Fitting a minibinder to the L-lactate utilization operon repressor

How does a small protein hold on to a helical surface where greasy side chains lie among charged ones? It has to cover the former without stranding the latter away from water. That was the problem posed by this site on the L-lactate utilization operon repressor from Pseudomonadota. All structures and binding effects here were computed, and none was measured.

The target sequence was: MEIRREKTEAGSGYDRVVKFLRDQLLNGELKAGDSLLPERELSAKLGVSRPVLREALRALAMVGAVEIRHGVGTVITKPDVSILGEFFTFVLAHQPNVVDDVMQARIAIERQAVRLACRRATQSDYDRLAACLGEIIETIRTPELGALADFRFHESIVTASGSPTLINIISPSAC

The starting binder was: SFKITYYSIFLFLELVKEGGINKEKNFKKGYKELIKLAELDGDEEYAKELWEAFENDKVFDVILQ

Predicted structure:
């Protein structure tokens, strides 16, 4: 029986890069707009190969944590979670019934959001929700648009809850 | 899908009922969407039930059953 603990070089190297950036951001040593050390120096500092560092930085760039600027270097950016929202929209439009467990998790989150919203929702929240319902009805026969309208309704429920954690879970692109 | 849309409307109605402000106004807004959906779905028996409750000002009785 083989025990696997941080033995895969690519996975361990990726974790070191992410941990470094997270720690630097949390302690204030880095902030949005700052440039990272040159790739050669950073790879040496973190004890990872340059290809492993490049892979990690490209992955972070895809989610908006850094921006790789050709000829300039890599810059810390504010996370852009709108790409995750676009990905979820694509998944729902392509396979709306992919996993029953996903639907059950969504229902559980929305039920809890309603419990909180009961005490916190404003008339503006109710007006927005009612407008979203109208959009869902208008797009009932257009599945792609209907899925987006339905998502906006559920996002609005979670927003009305006032729970930052629930909002971040269901609406990663909430600006 | 009709099934997901029914769920969304019922969730809105529950929210309004359990602690909403302007309950009658907001509940009737969601109730009217439910009637529209039932008519679009071709569920004539349900749509008739909803219309009768709306006309008799008994909308809470129908939904809560």
């Amino acid at each position: 029986m083989e025990i696997r603990r941080e033995k895969t070089e690519a996975g361990s190297g990726y974790d070191r890069v992410v941990k470094f950036l997270r720690d630097q951001l949390l302690n204030g040593e880095l902030k949005a707009g700052d440039s990272l050390l040159p790739e050669r120096e950073l790879s040496a500092k973190l004890g990872v190969s340059r290809p492993v560092l490049r892979e990690a930085l490209r992955a972070l760039a895809m989610v908006g944590a850094v921006e790789i600027r050709h000829g300039v270097g890599t810059v810390i950016t504010k996370p852009d979670v709108s790409i995750l929202g676009e990905f979820f929209t694509f998944v729902l439009a392509h396979q709306p019934n992919v996993v029953d467990d996903v639907m059950q998790a969504r229902i559980a989150i929305e039920r809890q959001a309603v419990r909180l919203a009961c005490r916190r929702a404003t008339q503006s929240d109710y007006d927005r929700l009612a407008a979203c319902l109208g959009e869902i009805i208008e797009t009932i026969r257009t599945p792609e648009l209907g899925a987006l309208a339905d998502f906006r309704f559920h996002e609005s429920i979670v927003t009305a809850s006032g729970s930052p954690t629930l909002i971040n879970i269901i609406s990663p692109s909430a600006c | 899908s009709f099934k997901i849309t029914y769920y969304s409307i019922f969730l809105f109605l529950e929210l309004v009922k359990e602690g909403g402000i302007n309950k009658e106004k907001n509940f009737k807004k969601g109730y009217k969407e439910l009637i529209k959906l039932a008519e679009l779905d071709g569920d004539e028996e349900y749509a008739k039930e909803l219309w009768e409750a709306f006309e008799n000002d008994k909308v809470f009785d129908v939904i809560l059953q």

The binder had 65 residues, and every residue named here with a number above 100 belongs to the target.

We begin with Ile9Met/Leu15Ile, in the binder's first helix. Ile9 rested on Leu133, and Leu15 nestled among Val114, Ala117, Cys118 and Tyr126. The variant's predicted binding fell far short of the starting design's. Both positions kept their partners and Ile15 added Ile157, but the binder's Lys29 lost its salt bridge to Asp127. Altered side-chain shapes may have shifted the helix.

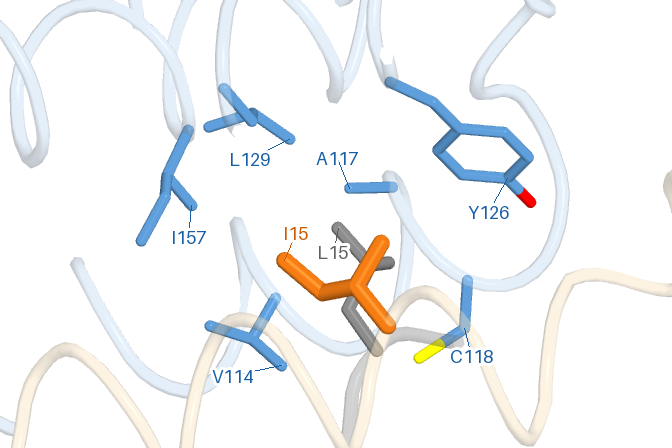
Leu15Ile beside Val114, Ala117, Cys118 and Tyr126, with the old side chain gray, the new one orange and target residues blue. Throughout, dashed lines are the polar contacts of just the one model drawn; the discussion ignores those that don't recur across predictions.

In Ser1His/Leu40Trp, the outgoing Ser1 grazed Ile140, while Leu40, in the second helix, brushed Ile137, Ile140 and Arg141. Predicted affinity dropped sharply. Trp40 lay against Ile140 and Arg141, and His1 found no lasting partner. The contacts did not explain the loss.

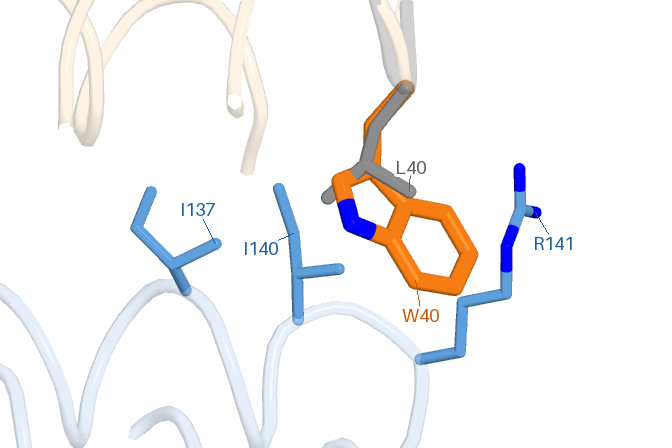
Leu40Trp near Ile137, Ile140 and Arg141.

Val16Ile/Gly19Ser altered the end of the first helix, where Val16 leaned on Tyr126 and the loop residue Gly19 skimmed Cys118 and Tyr126. This binder was predicted to stick far worse than the starting design. It could not be placed reliably on the target. Perhaps the turn needed glycine's flexibility, or the corner lacked room.

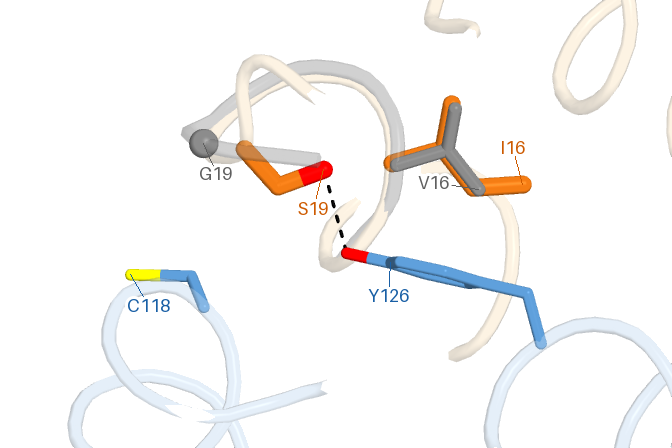
Val16Ile and Gly19Ser near Cys118 and Tyr126.

Ile9Val/Leu15Tyr shortened the side chain on Leu133 and put a ring where leucine met Val114, Ala117, Cys118 and Tyr126. Modelled binding badly underperformed the best design so far. No dependable arrangement emerged, possibly because tyrosine was too bulky for that hollow.

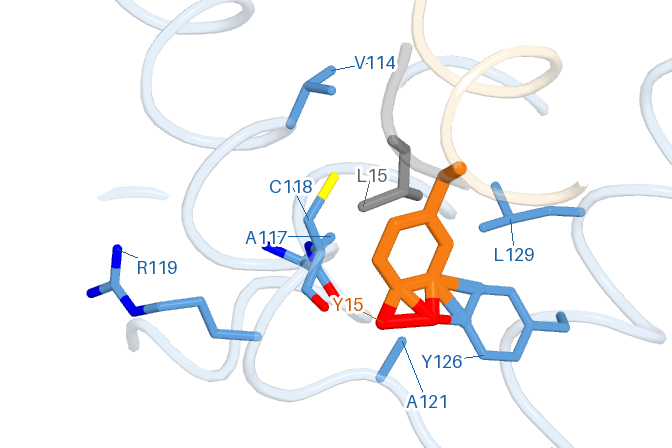
Leu15Tyr among Val114, Ala117, Cys118 and Tyr126.

Leu11Asn/Glu33Leu replaced a first-helix leucine lying along Arg111 and a second-helix glutamate just reaching Leu133, Gly134 and Ile137. Predicted affinity stayed about the same, and neither swap was kept. Asn11 touched Val114, while Leu33 settled on Ala130, Leu133 and Ile137. Nonpolar contact gained in one place may have offset that lost in the other.

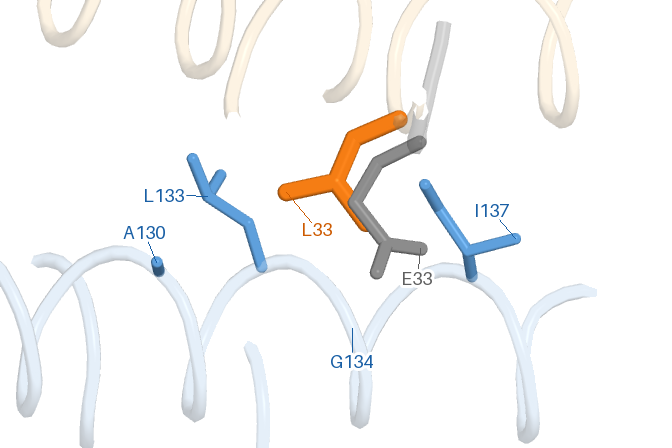
Glu33Leu facing Ala130, Leu133, Gly134 and Ile137.

Ser1Val changed only the terminal serine that grazed Ile140. The binder bearing it was expected to stick worse than the best design so far. Valine did engage Ile140, but the binder's Ile21 lost touch with Gln123. Why the balance was unfavorable remained unclear.

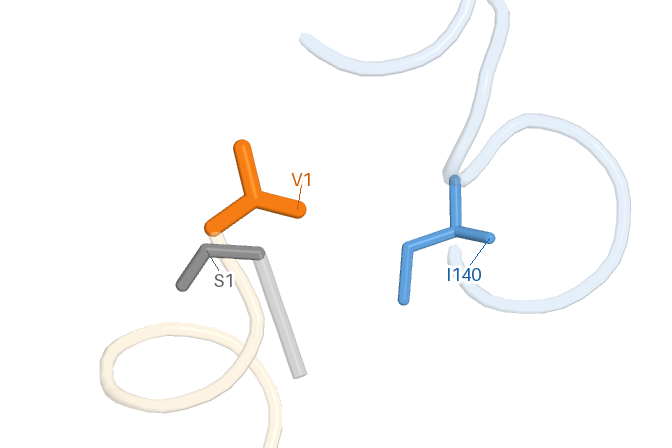
Ser1Val beside Ile140.

Next came Phe12Arg/Glu33His. Phe12, midway along the first helix, sat among Tyr126, Leu129, Ala130, Leu133 and Phe153, while Glu33 lightly touched Leu133, Gly134 and Ile137. Predicted binding trailed far behind the starting design's. The binder's position became uncertain, plausibly because burying arginine's charge in an oily pocket is costly.

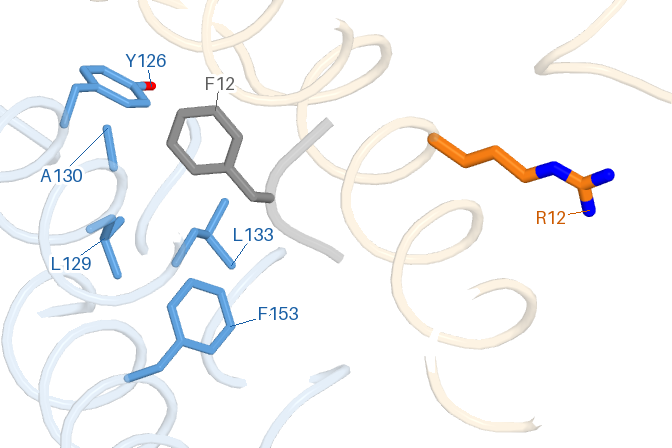
Phe12Arg, laid onto the earlier design's pose, with Tyr126, Leu129, Leu133 and Phe153.

Glu14Phe/Ile21Thr replaced the first-helix glutamate paired with Arg111 and the loop isoleucine covering Thr122, Gln123 and Tyr126. Computed affinity went down steeply. There was no trustworthy complex to inspect, but phenylalanine cannot form a salt bridge and threonine offers less nonpolar surface, so either might have hurt.

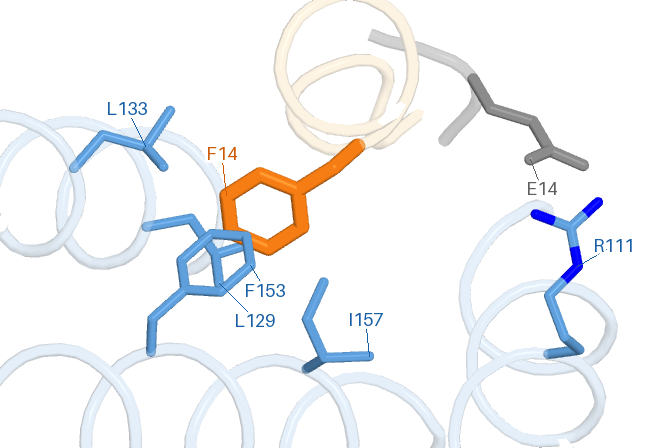
Glu14Phe, laid onto the earlier design's pose, with Arg111 and Phe153.

Ile21Asp/Asn22Tyr changed that same isoleucine and its loop neighbor, which hydrogen-bonded to Gln123. This binder was predicted to hold on far more weakly than the best design so far. Its placement was unreliable. A charge against Tyr126, or a large ring replacing a compact amide, could have unseated the loop.

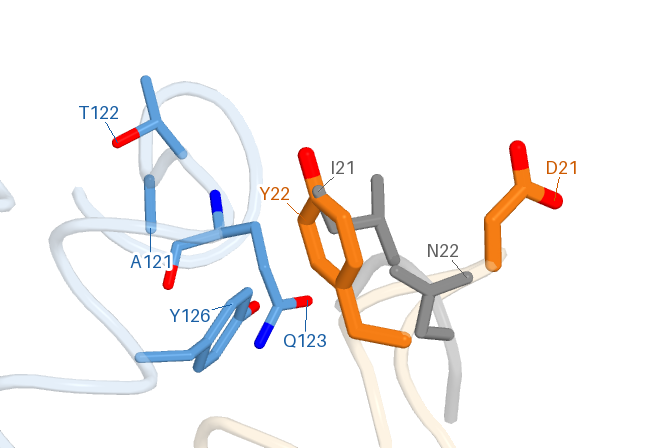
Ile21Asp and Asn22Tyr near Thr122, Gln123 and Tyr126.

Leu11Ile/Leu15Gly swapped the leucine along Arg111 and the one between Val114 and Tyr126. Modelled binding lagged far behind the starting design's. No convincing complex formed. Glycine would be expected to empty the hollow and loosen the helix, though the isoleucine may have contributed too.

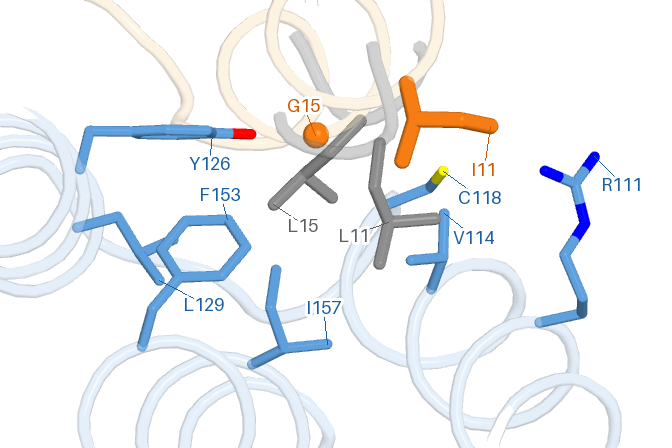
Leu11Ile and Leu15Gly, laid onto the earlier design's pose, with Arg111, Val114, Cys118 and Tyr126.

In Asn22Gln/Leu37Thr, the old loop asparagine bonded to Gln123 and the old second-helix leucine lay on Ile137. Predicted affinity fell a long way. The binder found no well-defined position. Glutamine's extra length may have spoiled the hydrogen bond, or threonine may have weakened the helix and its packing.

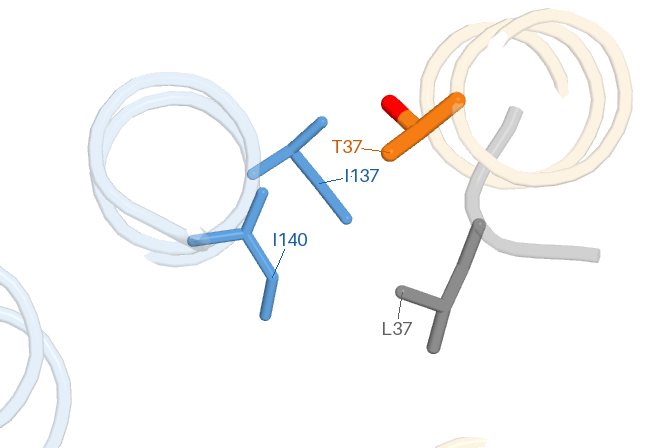
Leu37Thr, laid onto the earlier design's pose, near Ile137 and Ile140.

Ser8Tyr/Phe12Tyr changed adjacent turns of the first helix. Ser8 touched Phe153 and hydrogen-bonded to His154, while Phe12 filled the pocket by Leu129 and Leu133. This binder was expected to stick far worse than the best design so far. Its docking was again doubtful. A ring probably crowded the serine's space, and a buried hydroxyl at position 12 may have lacked a partner.

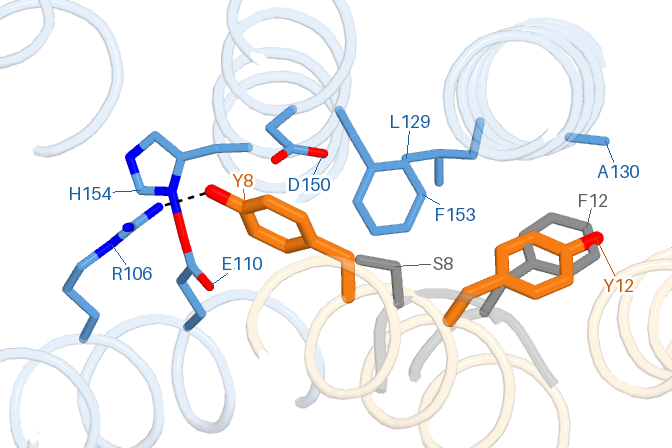
Ser8Tyr and Phe12Tyr near Leu129, Asp150, Phe153 and His154.

Ile4His/Glu18Leu altered both ends of the first helix, where Ile4 touched Met103 and Glu18 touched Cys118. The variant's predicted binding outperformed the starting design's, making it the best design so far. Both new residues kept those partners, although the binder's Ile21 slipped off Gln123. Leucine plausibly suited the weakly polar cysteine better than a carboxylate did, but neither swap was tested alone.

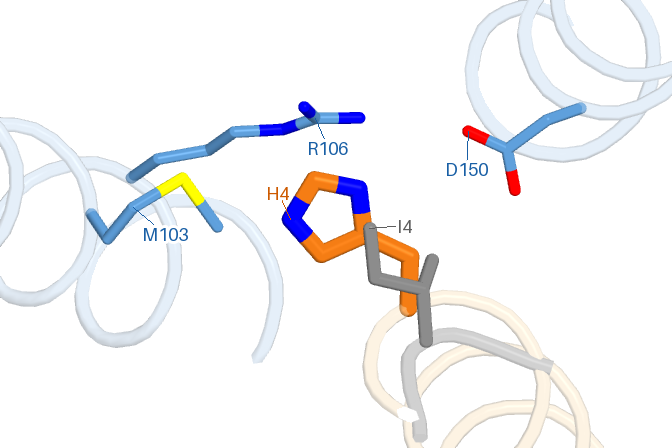
Ile4His near Met103, Arg106 and Asp150.

On that background, Glu14Ser/Leu15Val shortened the glutamate meeting Arg111 and Val114 and the leucine in the neighboring hollow. Predicted affinity plunged. The salt bridge vanished, Val15 no longer reached Cys118, and the binder's Phe12 lost Tyr126. The shorter side chains apparently could not span the gap.

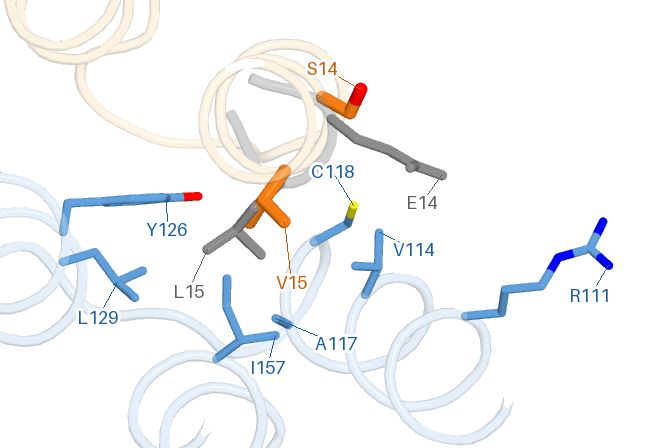
Glu14Ser and Leu15Val with Arg111, Val114, Cys118 and Tyr126.

Ile9Val, now alone, trimmed the isoleucine resting on Leu133. This binder was predicted to stick about as well as the best design so far, and the swap was not kept. Valine still reached Leu133, so the missing carbon seemed dispensable. That pointed to tyrosine as the likelier cause of the Ile9Val/Leu15Tyr loss.

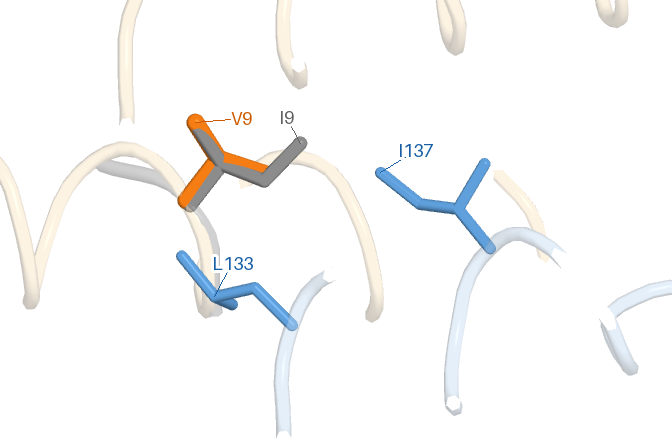
Ile9Val beside Leu133 and Ile137.

Tyr31Phe removed a hydroxyl from a second-helix residue with no persistent target contact. Modelled binding surpassed the best design so far, and the swap was carried forward. Phe31 also stayed clear of the target, so contacts offered no explanation. Better packing within the binder was one possibility.

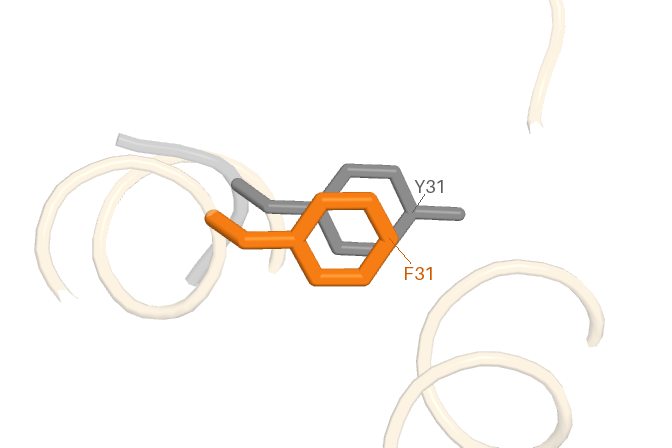
Tyr31Phe, with no target residue close enough to be drawn.

Thr5Ile/Lys32Glu replaced a first-helix threonine lying on Ile136 and Ile140 and a second-helix lysine that had no regular target partner. Predicted affinity went up, and both swaps were kept. Ile5 held the same partners, while Glu32 remained off the interface. Elsewhere, Tyr7 gained contact with Glu110, Leu18 with Arg115, and Leu15 formed a backbone hydrogen bond to Tyr126, while Leu40 lost one to Arg141. Isoleucine probably matched the greasy patch better than threonine, though the charge reversal may also have helped.

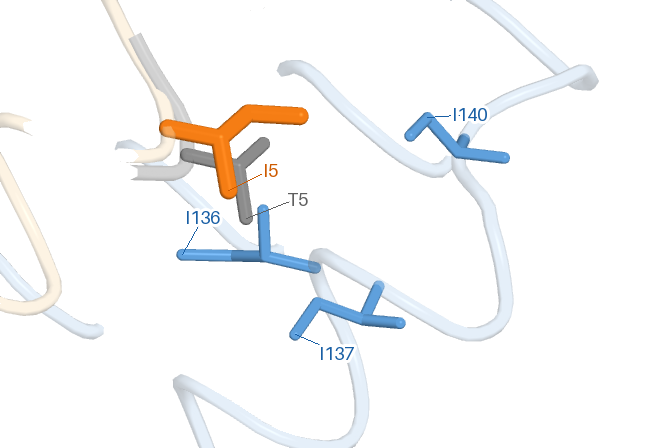
Thr5Ile against Ile136, Ile137 and Ile140.

The best design overall therefore carried Ile4His/Thr5Ile/Glu18Leu/Tyr31Phe/Lys32Glu. It was predicted to bind far better than the start, with a confidently modelled interface.

Its sequence was: SFKHIYYSIFLFLELVKLGGINKEKNFKKGFEELIKLAELDGDEEYAKELWEAFENDKVFDVILQ

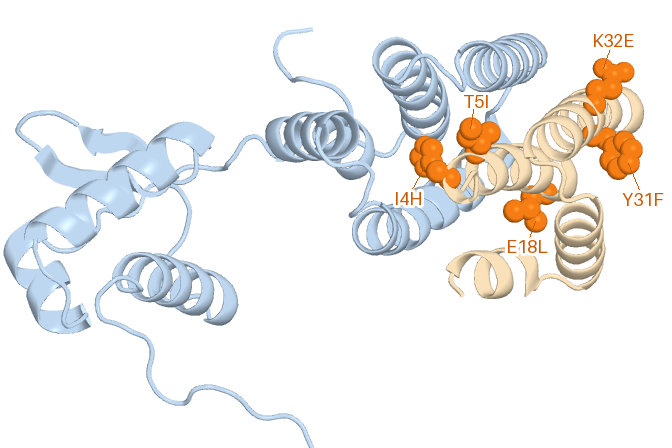
The whole final complex, with the target pale blue, the binder pale orange and side chains that differ from the start as orange spheres.

So what did this target want? The predictions favored a first helix with closely fitted nonpolar side chains: phenylalanine at binder position 12 against Leu129, Leu133 and Phe153, leucine at 15 between Val114 and Tyr126, and isoleucine or valine at 9 on Leu133. Isoleucine at 5 on Ile136 and Ile140, and leucine at 18 on Cys118, arrived in favorable pairs. Away from the interface, phenylalanine was preferred to tyrosine at 31.

Around that core, the favored design kept a small Ser8 bonded to Asp150 and His154, Glu14 paired with Arg111, Lys29 paired with Asp127, and a loop with Ile21 on Tyr126 and Asn22 bonded to Gln123. The predictions argued against polar groups at 12, resizing or reshaping Leu15, removing the charge at 14 and disturbing that loop, although all of this evidence came from paired swaps. They also gave no reward for simply adding contact near Ile140 from positions 1 or 40.